# Mutating an antibody Fv against HypC

The target was the bacterial hydrogenase assembly chaperone HypC: MCIAVPMKILSIENNKAVVELGGITRKARIDLIPDLKVGDYVIVYAGFAIEKVDEKMAKEVQEIFDEIQEYE

The starting Fv, with VH and VL each numbered sequentially, was: VH: QVQLQQSGAELARPGASVKLSCKASGYTFTYYYINWVKQRTGQGLEWIGEIDPFFGITYYNEKFKGKATLTADKSSSTAYMQLSSLTSEDSAVYFCTREKLGTKPHLYTLDYWGQGTLVTVSA VL: QAVVTQESALTTSPGETVTLTCRSSTGAVTERHSANWVQEKPDHLFTGLIGGTSNRVPGVPARFSGSLIGDKAALTITGAQTEDEAIYFCALVINDDWVFGGGTKLTVL

Modelled complex:
Amino acid sequence: MCIAVPMKILSIENNKAVVELGGITRKARIDLIPDLKVGDYVIVYAGFAIEKVDEKMAKEVQEIFDEIQEYE
Amino acid sequence: QVQLQQSGAELARPGASVKLSCKASGYTFTYYYINWVKQRTGQGLEWIGEIDPFFGITYYNEKFKGKATLTADKSSSTAYMQLSSLTSEDSAVYFCTREKLGTKPHLYTLDYWGQGTLVTVSA
Amino acid sequence: QAVVTQESALTTSPGETVTLTCRSSTGAVTERHSANWVQEKPDHLFTGLIGGTSNRVPGVPARFSGSLIGDKAALTITGAQTEDEAIYFCALVINDDWVFGGGTKLTVL
């Protein structure tokens, strides 16, 4: 089904954000988490930010997803 | 070079279904959204919906919910659109187009287009 | 339902500057609408020119530029060439949907 992925917020408008993983940008809804700002890292699932995570954790997981993208 | 190669023309009867394909090459398929657009003869363009091939998430124009189903296959770099319960109103040329999201707000670009697939629905 | 309106036809000459416009029934066109311009040549050959209002697609000639003029999106061709004869569609993002205009037939004589 959908993958839960840590992504960095690049821009916010109302209840929506553009998020990034390894140079790949995606649309995400941010209705579920208050007070998000540009630069925050969030777990994205099914097009929604579902949890804010710290930068260190997000970057470690991001390295794994970068490796997966290269394989594919 | 970026290329979107669409499947060949379809001739179908009312009530049937057809599945159109859009094979991407020249770029990393999962990096970009794929949009589908309908053009009826002598008429403008209608947006049907889009799919995120990385997450498999779809977004539809409300008018086409229940009519169109978008899927994607990462391993073959191919996007698909199934049209169901066909009527004469579905006769049109259908295009896939790649959507790039930039890193700045509202920087969305439909940059490369497929050659179109003609669907003809006849009684 | 939102309606996006373009000139139905325009005529220009080689070397002239021509501007095509794109208007929304919902109000002024802004950066939030992410105006796109797409060229259609025979037979169903579509080429993206501009996205995000003014961002030129790589490989598109510099004579094509996008902007906002008043309440409309605009495509300006500076120094039109005979090969620019085509139909030009604008597309706007309105309420998360892409909405296309009816297209402008540009004739270069």

None of these binders was made or tested, and all structures and binding effects are computed predictions.

## The loops around target R26 and K27

The first candidate was VH D52Y/F54L/E99P. VH D52 and E99 had formed salt bridges with target R26 and K27, respectively, while VH F54 rested on target V5. Were the binder to take on these mutations, the predicted result would be a large loss of binding. No reliable pose emerged. Removing acids from beside two basic residues was a plausible cause, though proline could also have distorted CDR-H3.

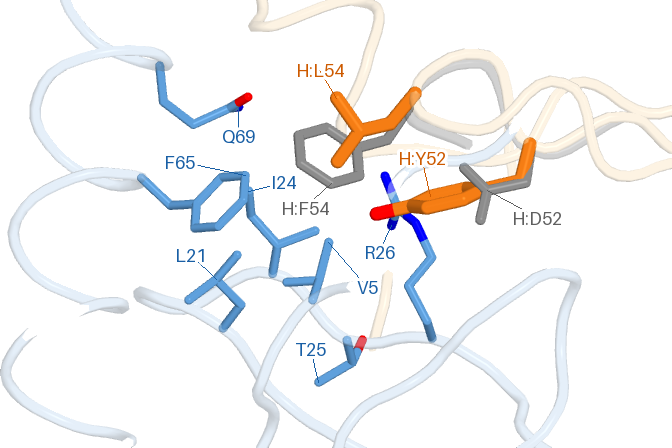
VH F54L and D52Y, overlaid on the earlier pose near target V5, I24 and R26, with old side chains gray, new ones orange and target residues blue. Here and below, any dashes link polar atoms that lie close in one sampled model; the description keeps to bonds found in a majority of the models.

Next came VH Y31Q/P105S/H106N. VH Y31 had lain against target I24 and made a backbone hydrogen bond to R26, VH P105 had touched target S11, and VH H106 had packed against and hydrogen-bonded to target E13. The mutations left the Fv an equally good binder in the prediction, and the incumbent, the best design so far, stayed. VH Q31 kept the tyrosine's contacts, S105 only grazed the target, and N106 retained the hydrogen bond, suggesting that these rings were dispensable.

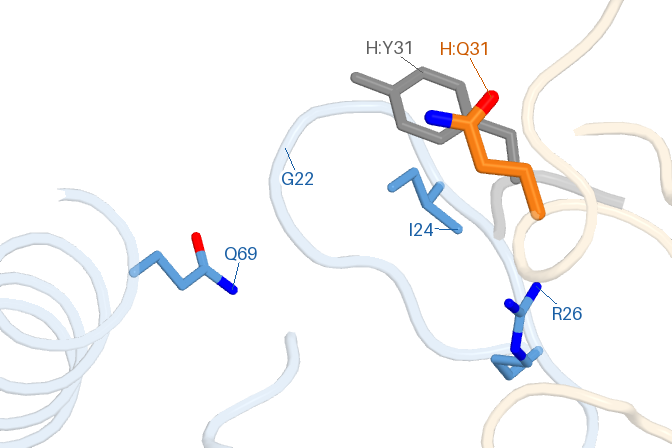
VH Y31Q beside target I24 and R26.

In VH Y32S/Y33W/F55V, Y32 had only brushed target R26. VH Y33 had packed against target R26 and K27 and hydrogen-bonded to the K27 backbone, and VH F55 had covered target V5, M7 and R26. When these mutations entered the incumbent, predicted binding was greatly weakened. The complex could not be modelled with confidence. Tryptophan is bulkier than tyrosine and lacks its hydroxyl, which may have mattered, but the effects were not separated.

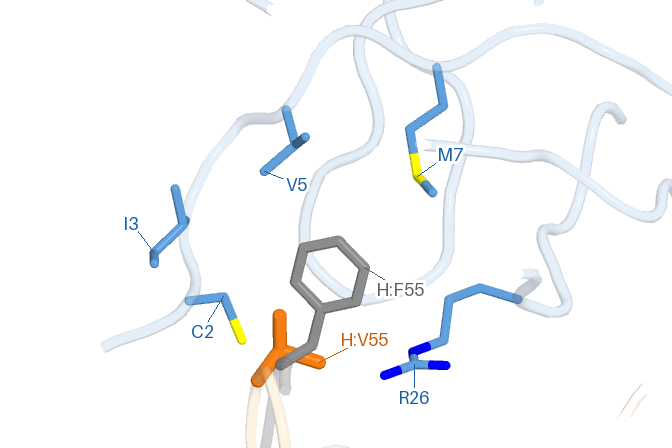
VH F55V, overlaid on the earlier pose near target V5, M7 and R26.

VH T30K/Y33F/L101F revisited Y33. VH T30 had made a backbone hydrogen bond to target R26, and VH L101 had made one to target T25 while lying along T25, R26 and K27. In this variant, the modelled interaction was sharply weakened. No dependable pose was found. The missing hydroxyl at VH 33, crowding at VH 101 or a new positive charge near target R26 could each have contributed.

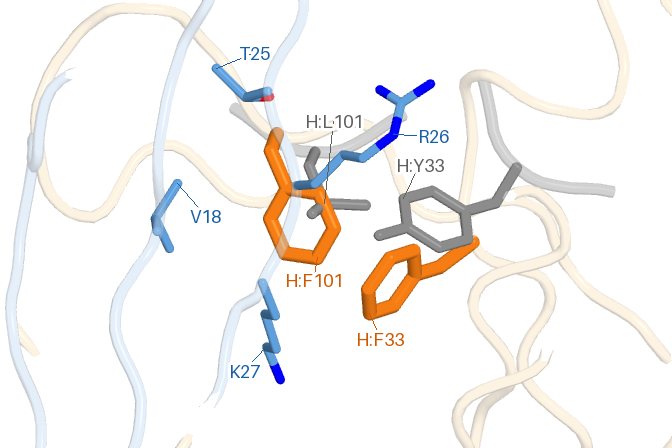
VH L101F and Y33F with target V18, T25, R26 and K27.

## CDR-H3 and the target strands

Another candidate paired VH G102N with VL R32Y. The glycine had grazed target V18 and T25, and the arginine had packed against target E13 in a salt bridge. With both mutations, the expected result would be a severe loss of binding. The model gave no trustworthy pose. Glycine permits backbone shapes that larger residues resist, so strain in CDR-H3 was one possible explanation; the VL mutation was another.

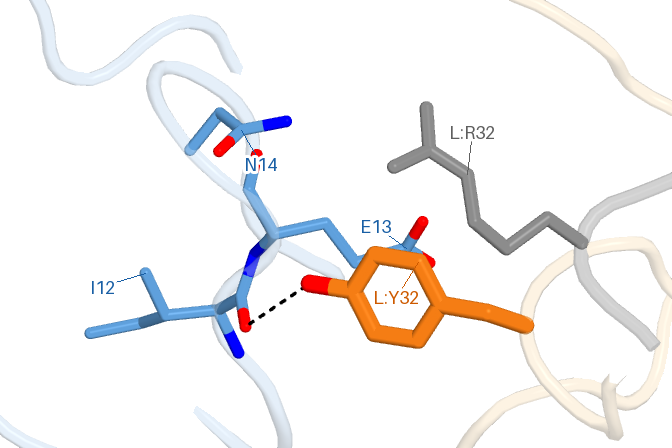
VL R32Y near target I12, E13 and N14.

VH I57L/P105Y replaced an isoleucine resting on target A46 and the proline at target S11. The pair left the Fv a stronger predicted binder and became the incumbent. VH L57 still met target A46, while VH Y105 spread across target K16, A17, V18 and K27 and made a backbone hydrogen bond to S11. VH L101 gained target V18, VH F54 gained target I24, and VH T103 added a backbone hydrogen bond to target S11, although the VH E99 salt bridge dropped out. An aromatic ring suits a surface of valine and lysine hydrocarbon, making the tyrosine the likelier contributor, though it was not tried alone.

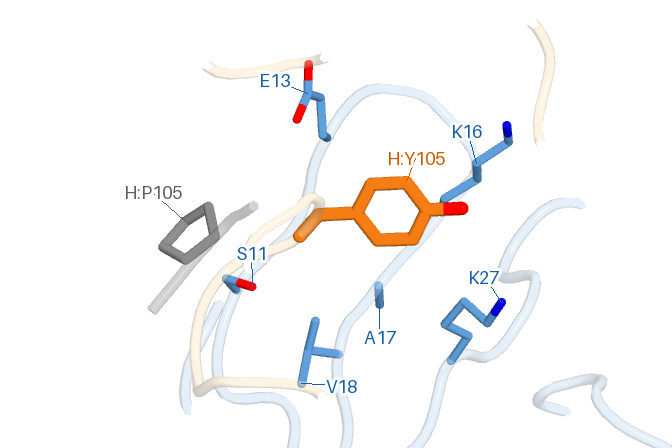
VH P105Y among target S11, K16, A17, V18 and K27.

VH Y108Q replaced a ring that lay against target K27. When it was introduced, computed binding improved, and it was carried forward. The glutamine scarcely reached the lysine, so the contacts did not explain the gain. A smaller polar residue may simply have fitted better beside that charge.

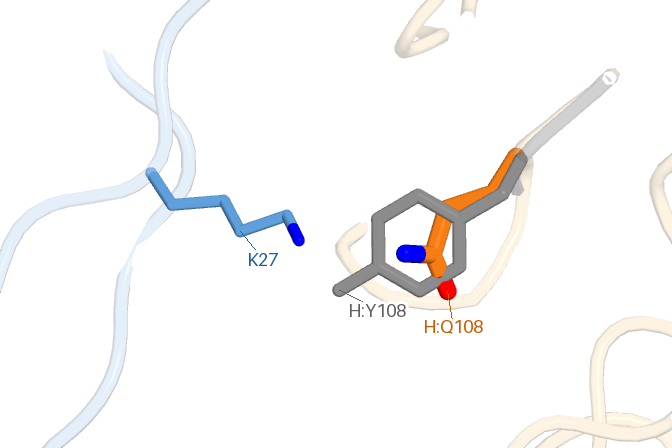
VH Y108Q next to target K27.

VH D52A/L57V/T103L altered the acid paired with target R26, the leucine on target A46, and the threonine that touched target L10 and bonded to S11. In this variant, the predicted interaction was much weakened. No credible pose remained. Both candidates lacking VH D52 had now fared badly, implicating its salt bridge without isolating it.

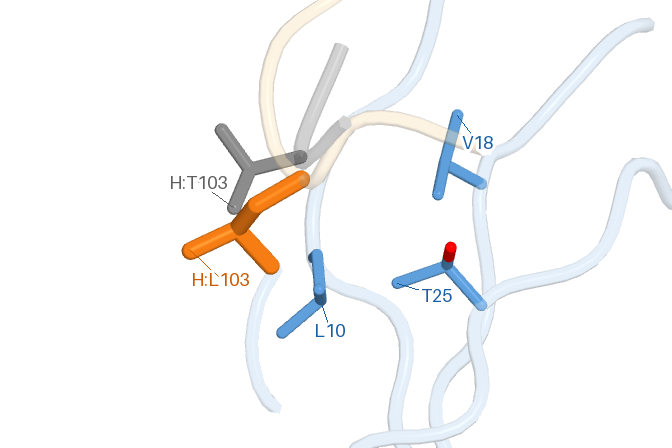
VH T103L, overlaid on the earlier pose near target L10, V18 and T25.

## The interface rim and target K27

VH Y31H returned to the tyrosine contacting target I24 and R26. Were the binder to adopt it, no real change in binding would be expected, so the incumbent stood. Histidine kept both the packing and the backbone hydrogen bond, as glutamine had. A bond made through the backbone can survive side-chain changes, which probably explained this tolerance.

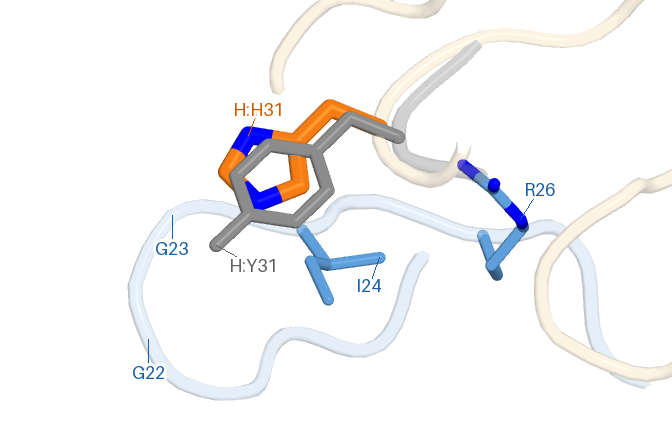
VH Y31H beside target I24 and R26.

VH L101F/Y105K changed the leucine spanning target V18 and T25 through K27, and the tyrosine over target K16, V18 and K27. It left the Fv a far weaker binder in the model. No pose was well supported. A lysine might have been repelled by the two target lysines, and phenylalanine at VH 101 had already accompanied one large loss.

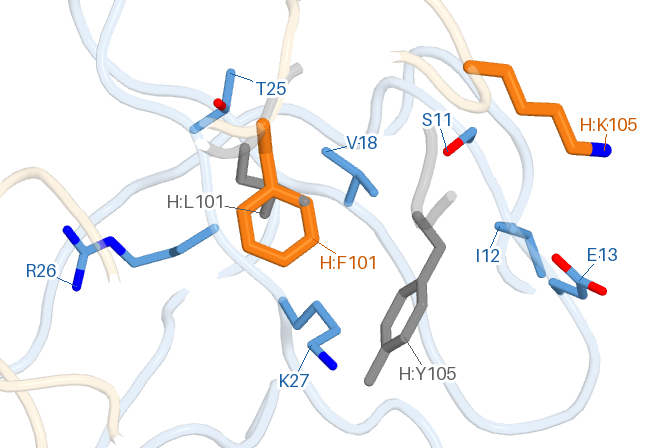
VH L101F and Y105K with target E13, V18, T25, R26 and K27.

VH L57V shortened the side chain on target A46. When it was introduced alone, predicted binding was essentially unchanged, and it was not kept. Valine still reached the alanine, while VH F55 picked up target I3 and VH Q108 hydrogen-bonded to target K27. Any of these aliphatic residues seemed adequate, pointing to VH D52A or T103L as the earlier source of trouble.

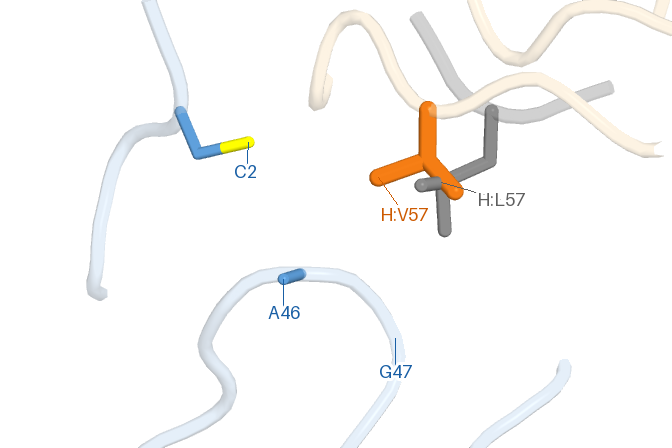
VH L57V near target A46 and G47.

The following candidate combined VH F55Q/T103D with VL R32G. VH F55 had covered target V5, M7, R26 and V44, VH T103 had contacted target L10 and S11, and VL R32 had formed a salt bridge with target E13. In this variant, the modelled interaction was strengthened, making it the incumbent. VH Q55 and VL G32 made no lasting contact, and VH D103 kept only the backbone hydrogen bond to target S11. VH Y105 gained packing and a backbone hydrogen bond with target E13, and VH Q108 hydrogen-bonded to target K27. CDR-H3 may have settled better against the strands, but no single mutation could be credited. The VL R32 salt bridge was apparently expendable, shifting suspicion for the earlier loss toward VH G102N or the added VL tyrosine.

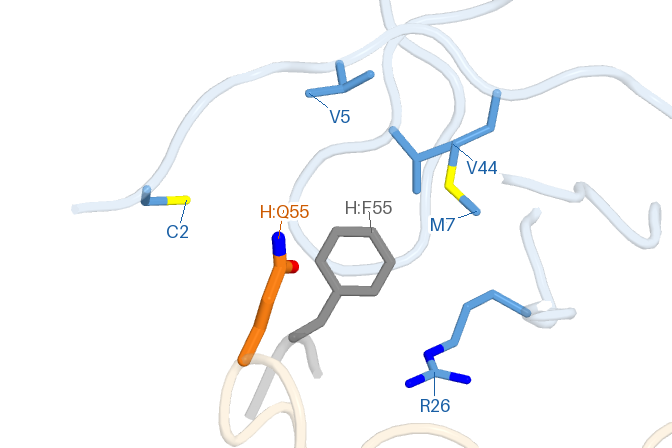
VH F55Q near target V5, M7, R26 and V44.

## The charged center and its surroundings

VH Y32H/T109I came with VL N95D. VH Y32 had just skimmed target R26, and the other two had no stable contact. Taking on all three would be expected to leave binding about level, so the incumbent remained. VH H32 was equally peripheral and the others stayed clear, probably explaining the indifference, though VH Q108 gained packing against target K27.

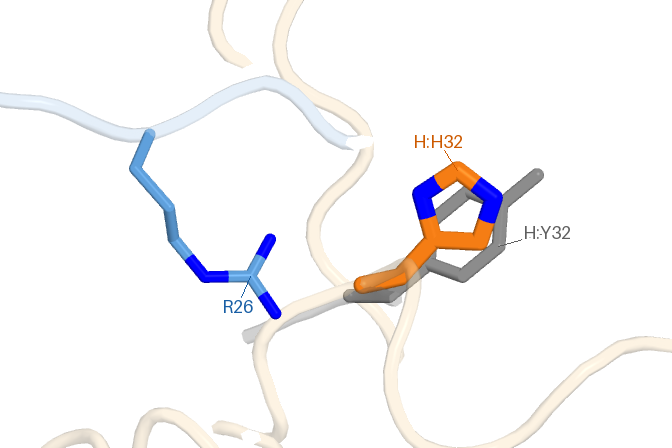
VH Y32H near target R26.

VH E50L/Y105F changed an acid salt-bridged to target K27 and the tyrosine covering target E13, K16, A17, V18 and K27. The pair left the Fv a much weaker predicted binder. VH L50 lost contact, and VH F105 retained target K16, V18 and K27 but gave up E13 and A17. Depriving an enclosed lysine of an acidic partner was plausibly costly, though the reduced reach at VH 105 may have shared the blame.

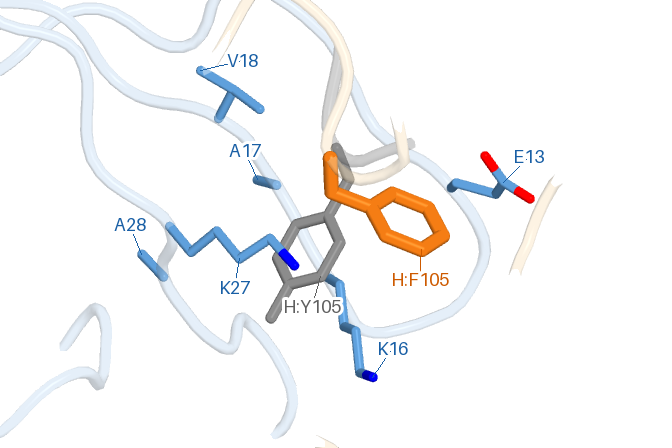
VH Y105F with target E13, K16, A17, V18 and K27.

VH Y32H/T109I was then tried without the VL mutation, again replacing a residue at the fringe of target R26 and one out of contact. When it was introduced, computed binding held steady, and the incumbent was kept. Neither new side chain engaged the target further, consistent with both lying outside the core.

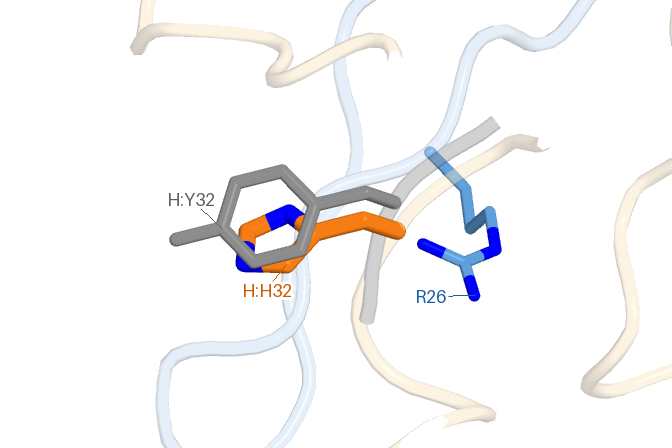
VH Y32H beside target R26.

VH L101R with VL D96T replaced the central leucine on target V18 and T25 through K27, and an acid salt-bridged to target K16. In this variant, the predicted interaction was greatly weakened. No convincing pose resulted. Both mutations made the binder more positive opposite basic residues. Phenylalanine and arginine at VH 101 were also both larger than leucine, suggesting limited room, although neither was tried alone.

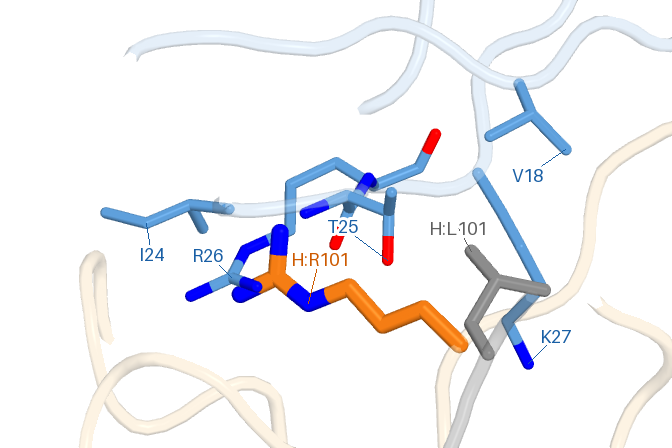
VH L101R, overlaid on the earlier pose near target V18, T25, R26 and K27.

VH E99L/K100R was joined by VL N95D. Only VH E99 had held a steady contact, its restored salt bridge with target K27. Were the binder to carry these mutations, predicted binding would hardly change, so the incumbent stayed. VH L99 merely grazed the lysine, and the others remained out of contact. VH E50 perhaps supplied enough countercharge, which suggested that the first candidate had suffered from something other than losing the acid at VH 99.

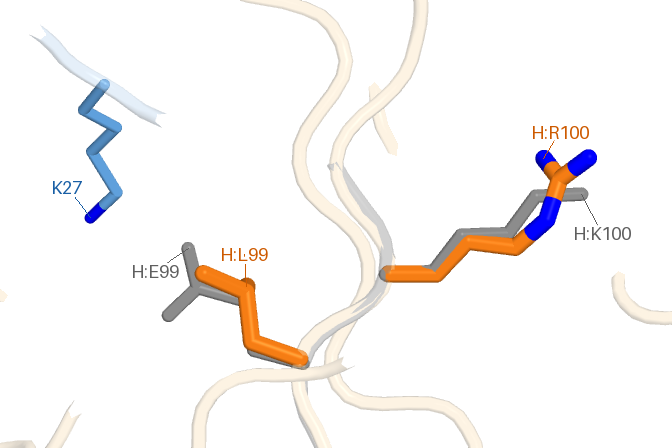
VH E99L and K100R near target K27.

VH Y32H/T109I also appeared with VL V93A, whose valine, like VH T109, had no persistent contact; VH Y32 had brushed target R26. The combination left the Fv an equally good binder by prediction and was not adopted. The new residues remained just as remote, probably leaving the interface undisturbed.

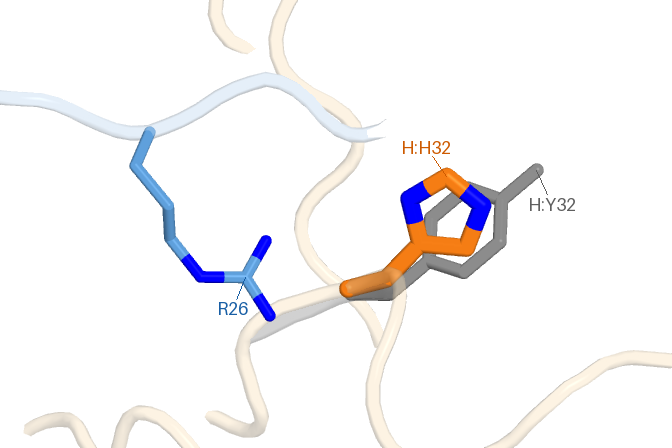
VH Y32H at the edge of target R26.

## The whole interface

The best design carried VH F55Q/I57L/T103D/P105Y/Y108Q and VL R32G. It was predicted to bind far better than the start, with moderate confidence in the modelled interface.

Its sequence was: VH: QVQLQQSGAELARPGASVKLSCKASGYTFTYYYINWVKQRTGQGLEWIGEIDPFQGLTYYNEKFKGKATLTADKSSSTAYMQLSSLTSEDSAVYFCTREKLGDKYHLQTLDYWGQGTLVTVSA VL: QAVVTQESALTTSPGETVTLTCRSSTGAVTEGHSANWVQEKPDHLFTGLIGGTSNRVPGVPARFSGSLIGDKAALTITGAQTEDEAIYFCALVINDDWVFGGGTKLTVL

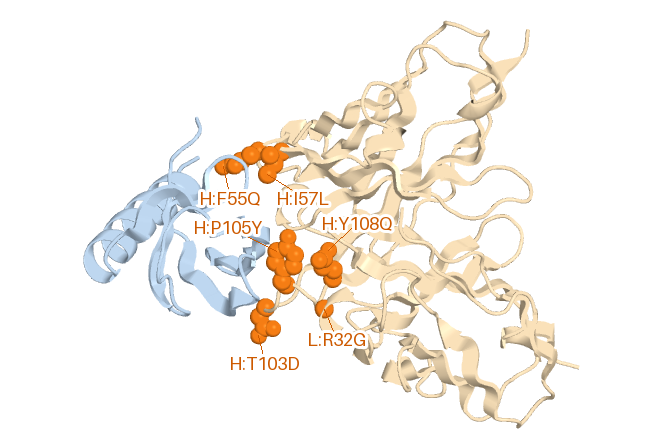
The final complex, with the target pale blue, the binder pale orange and the mutated side chains as orange spheres.

The predictions favored acids facing the target's basic residues: VH D52 at target R26, VH E50 at target K27 and VL D96 at target K16. They favored VH Y33 and L101 along target R26 and K27, with backbone hydrogen bonds from VH 30, 31 and 101 to that strand. They also favored glycine at VH 102, tyrosine at VH 105 across target E13 through V18, and a hydrogen-bonding side chain at VH 106 toward target E13. Most of these preferences were inferred from combined mutations; only glutamine over tyrosine at VH 108 was isolated as a gain.

VH 31, 32, 99 and 109 tolerated changes, VH 57 accepted several aliphatic residues, and the contacts of VH F55 and VL R32 appeared dispensable. The predictions argued against removing the acids at VH 50, VH 52 or VL 96, replacing VH Y33, enlarging VH 101 or 102, and placing positive charge opposite target K16, R26 and K27.